Sequence variants of a minibinder against a phenylalanine–tRNA ligase domain

The target is the tRNA-binding domain of the phenylalanine–tRNA ligase beta subunit from Staphylococcus haemolyticus: SKDIKNLVVGYIQSKEKHPDADKLNICQVDIGEEEPVQIVCGAPNVDAGQHVIVAKVGGRLPGGIKIKRAKLRGERSEGMICSLQEIGISSNVVPKAYENGIFVFQTEVEPGTDAL

The starting binder has 76 residues: HDKKLEKKFEKRIKELERELEKAVKKGDSKKITKVFDETLKLLEKIEKKQPDDKKLLDLIYKLHEKAYAAVHRHPD

Here is the predicted structure of the unmutated complex.
């Protein structure tokens, strides 16, 4: 959206499995700020080395949805790594590769860059 | 894969979808987190007991994505 400055490119610096949830990963994500942020992600395709779309805390997704901190199985999540559907791409046009996962940029993009 | 068990899981998925929708409408962050946790438990159970049921896996993965987004959503 025109008013959303908190949807940025993130670089996943590390991924560790959540000790209490096989489907969750604890990611340290560079979003162009002084320190990386921790984001808990349940997407099946998340991995270290990816450039992804991050909705920062206080950010907005299409539809006026505001993003807050979350706690998932005891681990803080300081933002959301987005699927194409979450940024407003209609499910009937989403490529099959991204139907059940986060979007991954196919080129390197500077972390903190406006993702839209 | 076991059709009777598949229908039982599908019913549970629908129940969680309704609970999530109600909790989101009320802005009930505690209930949203609880539904997310239950969805993870169900996903793990489905993968263990019905790993080759693509329809069922698609349903639970979609519910998981909805619940994941909901736990990050500010209620206003």
């Amino acid at each position: 959206s025109k008013d959303i400055k908190n949807l940025v490119v993130g670089y996943i610096q590390s991924k560790e499995k959540h000790p209490d949830a096989d489907k969750l990963n604890i990611c340290q994500v560079d979003i162009g700020e002084e320190e990386p942020v921790q984001i808990v992600c349940g997407a099946p395709n998340v991995d270290a080395g990816q450039h992804v779309i991050v909705a920062k805390v206080g950010g907005r997704l299409p539809g006026g949805i505001k993003i807050k901190r979350a706690k998932l199985r005891g681990e803080r999540s300081e933002g959301m790594i987005c699927s194409l559907q979450e940024i407003g791409i209609s499910s009937n046009v989403v490529p099959k590769a991204y139907e059940n996962g986060i979007f991954v940029f196919q080129t390197e993009v500077e972390p903190g860059t406006d993702a839209l | 894969h076991d059709k009777k068990l598949e229908k039982k899981f599908e019913k549970r998925i629908k129940e969680l979808e309704r609970e999530l929708e109600k909790a989101v409408k009320k802005g009930d962050s505690k209930k949203i987190t609880k539904v997310f946790d239950e969805t993870l438990k169900l996903l793990e159970k489905i993968e263990k007991k019905q790993p080759d049921d693509k329809k069922l896996l698609d349903l639970i993965y979609k519910l998981h994505e909805k619940a994941y987004a909901a736990v990050h959503r500010h209620p206003d």

The site spans several target strands and loops. It combines nonpolar residues, including Leu24, Leu72 and Met80, with charged ones such as Lys23, Arg73 and the helical Glu86. The binder faces it with helices 2 and 3. Both chains have an arginine at position 73.

All structures and mutation effects here come from computational prediction, not measurement. Each design is compared with the baseline, the best sequence so far.

1. What does E47L/E65R do to the starting binder?

Result: The modelled interaction gets much stronger, and this design becomes the baseline. On helix 2, Leu47 packs against target Lys23, replacing a salt bridge. On helix 3, Glu65 only grazes the target, whereas Arg65 forms a salt bridge with its Glu86 and a hydrogen bond to its Ile81 backbone. Binder Asp58 and Tyr61 also gain contacts with target Asn100. Placing a positive charge near Glu86 plausibly helps, but neither mutation is tested alone.

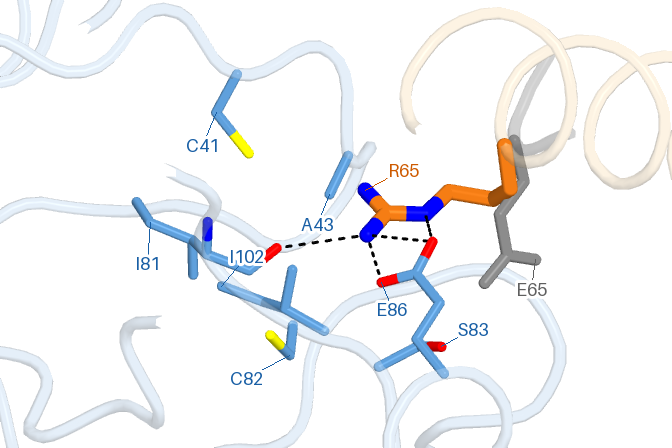
E65R near target Ile81, Ser83 and Glu86, with the old side chain gray, the new one orange and target residues blue. Here and below, any dashes link polar atoms that lie close in one sampled model; some don't hold up in repeat predictions, and the text doesn't count them.

2. How does L43D, on helix 2, compare?

Result: The predicted interaction strengthens, so L43D joins the baseline. Leu43 rests against target Lys23; Asp43 keeps that contact and adds a salt bridge, probably supplying the charge partner that left with Glu47. Binder Tyr61 also gains a hydrogen bond to the target's Gly101 backbone.

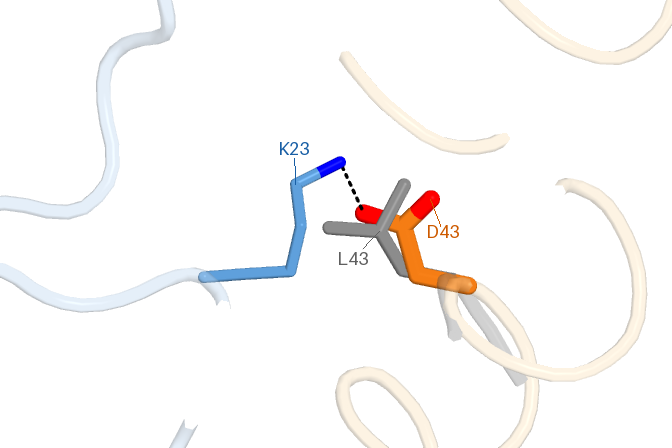
L43D beside target Lys23.

3. What follows from H72V, near the end of helix 3?

Result: The modelled interaction gets weaker, and the baseline stands. His72 touches target Ile67, Ala70 and Leu72 and hydrogen-bonds to Ser77 and the Gly79 backbone. Valine retains only the main-chain hydrogen bond with target Lys68. It seems too short to fill this space, and it lacks the ring's polar atoms.

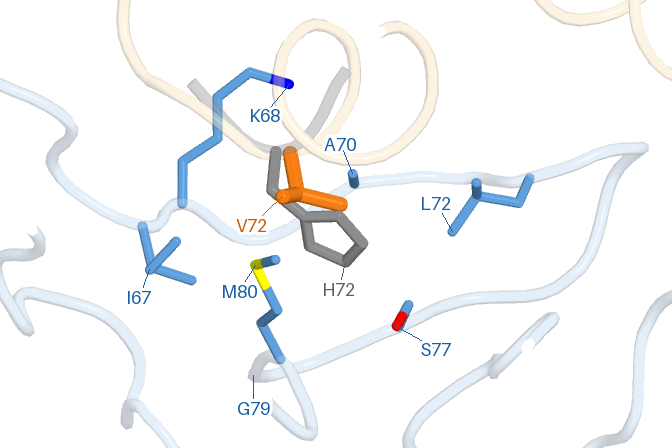
H72V among target Ile67, Lys68, Ala70, Ser77 and Gly79.

4. What about R73Y, one binder position further along?

Result: Predicted binding is much weaker, so arginine stays. Both side chains lie against target Ile65, leaving no clear local explanation. Elsewhere some contacts appear and others vanish, including those from binder Asp58 to target Asn100 and binder His64 to target Gly42, which suggests a shift in how the binder sits.

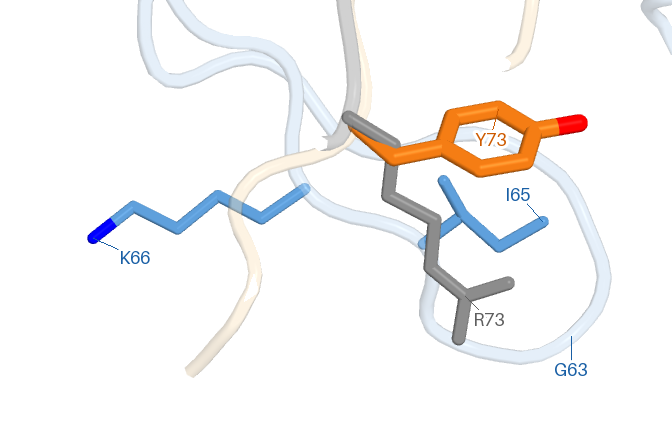
Binder mutation R73Y with target Gly63, Ile65 and Lys66.

5. D37E lengthens an acidic side chain on helix 2. What happens?

Result: The modelled interaction becomes much weaker, and Asp37 is retained. Glu37 still forms the salt bridge to target Arg73 and even adds packing there, but binder Asp43 and Leu47 stop packing against target Lys23. Accommodating the extra methylene may displace the helix.

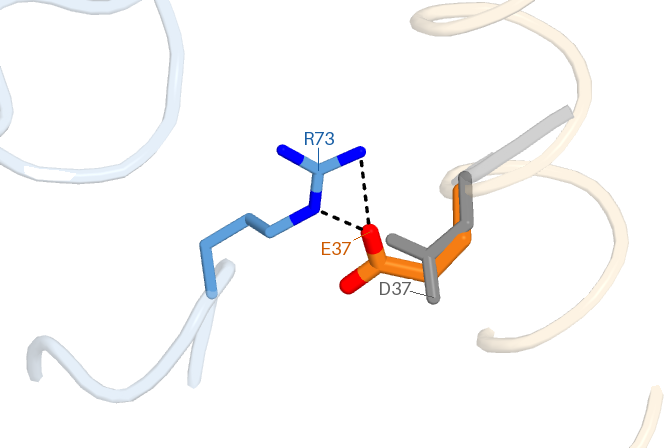
D37E beside target Arg73.

6. How does the binder respond to Y61Q, on helix 3?

Result: The interaction weakens in the model, and the mutation is dropped. Tyr61 lies against target Pro44 and Asn100 and bonds to the Gly101 backbone. Glutamine engages only Asn100, through packing and a hydrogen bond to its backbone. That probably cannot replace a broad ring resting on proline.

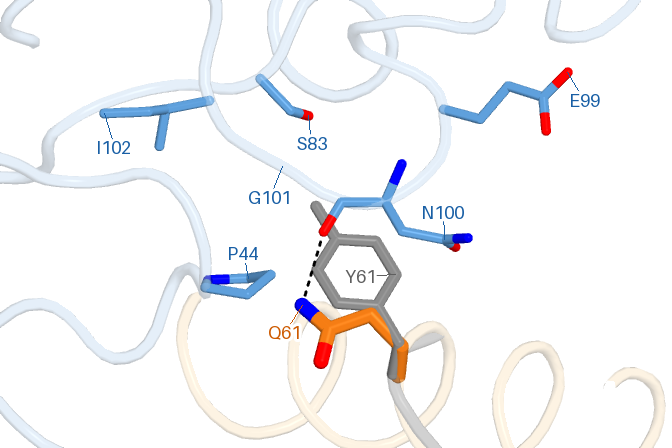
Y61Q with target Pro44, Asn100 and Gly101.

7. What is the effect of Y68I, also on helix 3?

Result: A weaker modelled interaction leaves the baseline unchanged. Tyr68 hydrogen-bonds to the target's Val40 backbone and contacts Val40, Cys41, Leu72 and Met80. Isoleucine hardly reaches the target, and helix 2 loses packing against target Leu24 and Lys23. Either the local or the distant losses could be responsible.

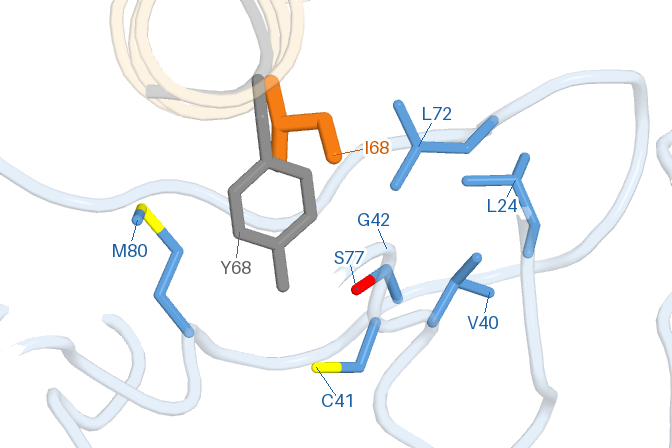
Y68I among target Val40, Cys41, Leu72 and Met80.

8. What does the helix 3 pair D58K/R73S do?

Result: The predicted interaction is about the same, and neither mutation is kept. Lys58 gives up the hydrogen bond to target Asn100, and Ser73 only brushes target Ile65, while binder Arg65 gains packing against target Glu86. The lost contacts may be dispensable, or the two mutations may offset each other.

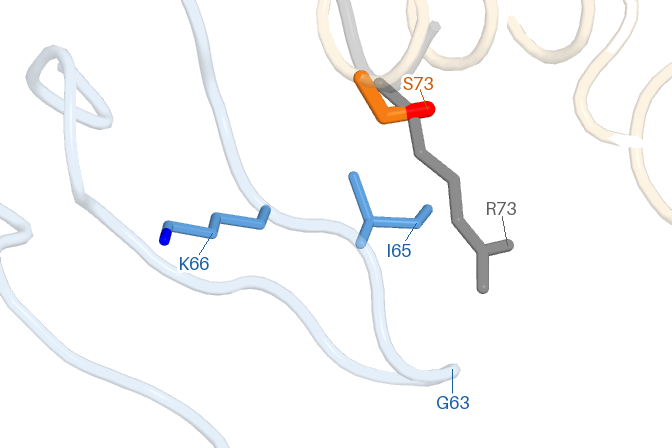
Binder mutation R73S with target Gly63, Ile65 and Lys66.

9. How does H64L, midway along helix 3, fare?

Result: The modelled interaction gets weaker, so His64 remains. Histidine sits against target Gly42, whereas leucine finds no consistent partner. A flat ring may suit the exposed backbone at glycine better than a branched side chain does. Contacts with target Lys23, Pro44 and Asn100 are also lost, although others form near the end of helix 3.

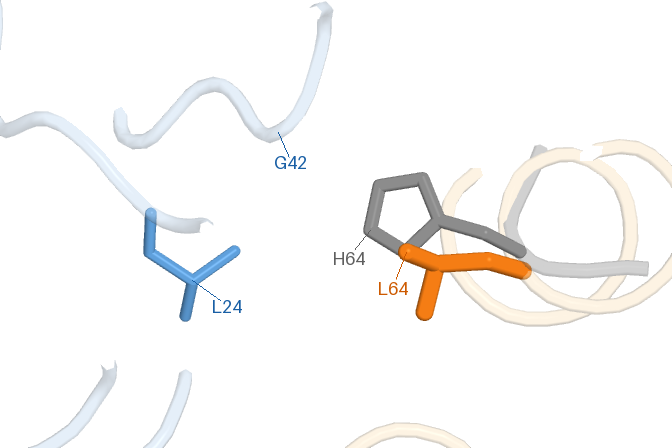
H64L near target Leu24 and Gly42.

10. What happens with L40Y, on helix 2?

Result: Predicted binding weakens sharply, and Leu40 stays. Leucine fits against target Leu24 and Arg73. Tyrosine instead reaches target Ala21, Lys23 and the Asp22 backbone, and the salt bridge from binder Asp43 to Lys23 disappears. The larger ring apparently disturbs the fit along this loop.

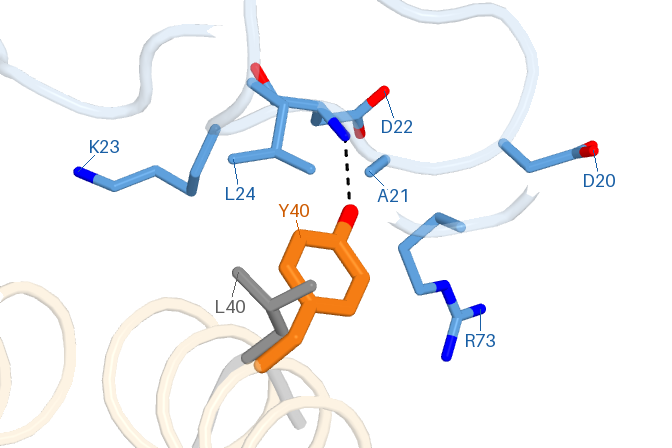
L40Y with target Ala21, Asp22, Lys23, Leu24 and Arg73.

11. What if H64L is paired with a helix 2 mutation, as K41D/H64L?

Result: The modelled interaction holds roughly level with the baseline, which is retained. Leu64 again loses the contact with target Gly42. Asp41, however, forms a salt bridge with target Arg73, which Lys41 scarcely touches. Since H64L alone is unfavorable, K41D appears to compensate, probably through this charge pairing.

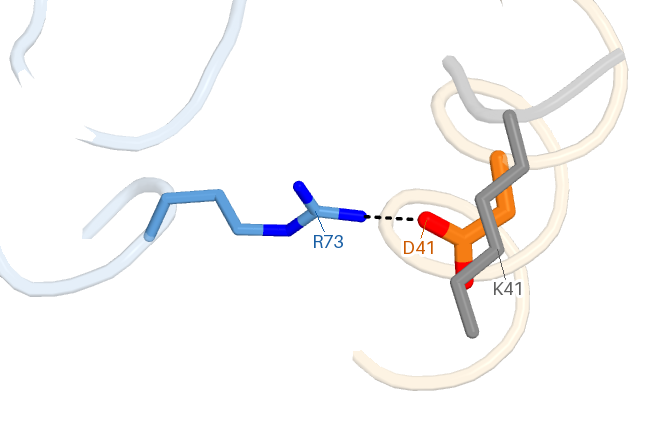
K41D beside target Arg73.

12. How does K41Q/R65K compare?

Result: The computed interaction is much weaker, and both mutations are dropped. Position 41 remains at the fringe of target Arg73. Lys65 hydrogen-bonds to target Ser83 and touches Glu86, but lacks arginine's salt bridge and its bond to the Ile81 backbone. Losing the guanidinium group, which can engage both partners, is a plausible cause, though the pair does not isolate it.

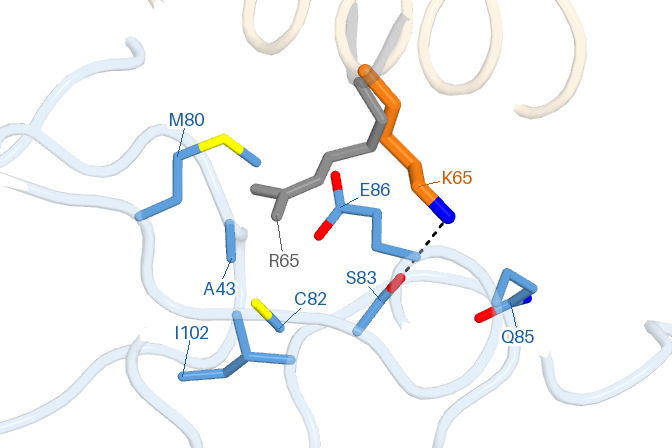
R65K near target Cys82, Ser83 and Glu86.

13. What comes of L40M/Y61F?

Result: The modelled interaction weakens greatly, so the baseline holds. Met40 keeps target Leu24 but trades Arg73 for Lys23, and binder Asp43 loses its salt bridge, as with L40Y. Phe61 preserves the ring packing but has no hydroxyl to bond to target Gly101. Either mutation, or both, may account for the drop.

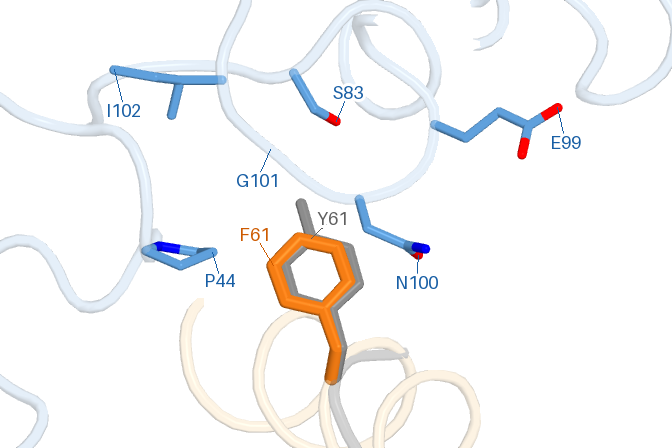
Y61F with target Pro44, Asn100 and Gly101.

14. What does Y68T do on helix 3?

Result: The modelled interaction gets stronger, and Y68T enters the baseline. Threonine gives up tyrosine's hydrogen bond and packing, only skimming target Leu72 and Met80, while binder His72 gains packing against target Gly79. A small polar residue may let the helix settle. Isoleucine also removes the ring yet has the opposite effect, so the contacts do not fully explain the gain.

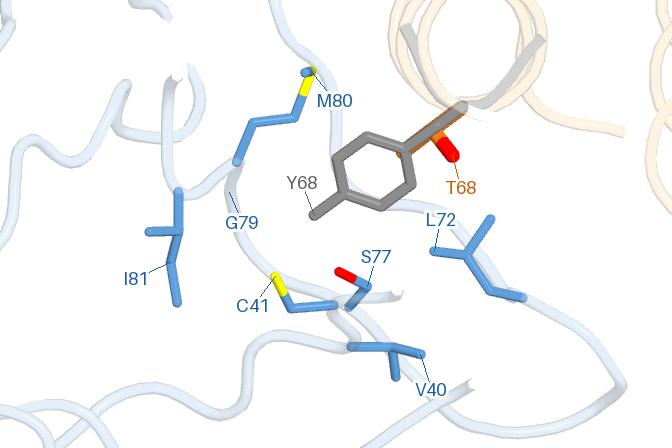
Y68T among target Val40, Cys41, Leu72, Gly79 and Met80.

The best design overall carries L43D/E47L/E65R/Y68T. Its interface is confidently predicted, and its modelled interaction is much stronger than that of the starting binder: HDKKLEKKFEKRIKELERELEKAVKKGDSKKITKVFDETLKLDEKILKKQPDDKKLLDLIYKLHRKATAAVHRHPD

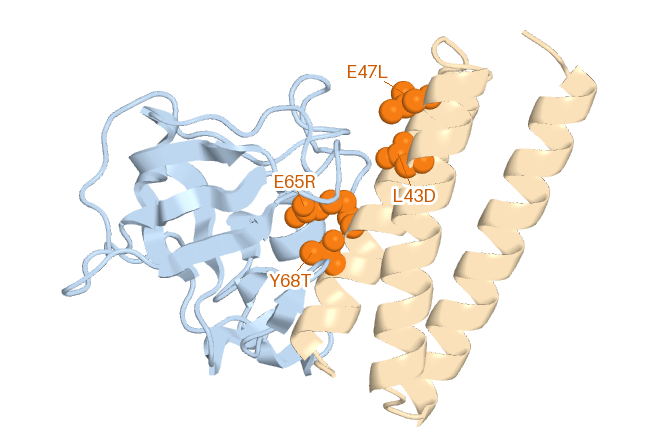
The final complex, with the target pale blue, the binder pale orange and the side chains that differ from the start as orange spheres.

On binder helix 2, the predictions favor short acidic side chains facing the target's positive charges: Asp37 at Arg73 and Asp43 at Lys23, with Leu47 alongside. Asp41 may help too, though it appears only with H64L. Leucine is preferred at position 40, against target Leu24.

On helix 3, they favor side chains that combine packing with polar groups: Tyr61 at target Pro44 and Asn100, His64 at Gly42, Arg65 at Glu86 and Ile81, and His72 at Ser77 and Gly79. Position 68 does best with threonine, despite its sparse contacts.

The predictions argue against glutamate at binder position 37, tyrosine at 40 or 73, glutamine at 61, leucine alone at 64, isoleucine at 68 and valine at 72. They also disfavor K41Q/R65K and L40M/Y61F, so even chemically similar replacements call for caution at this site.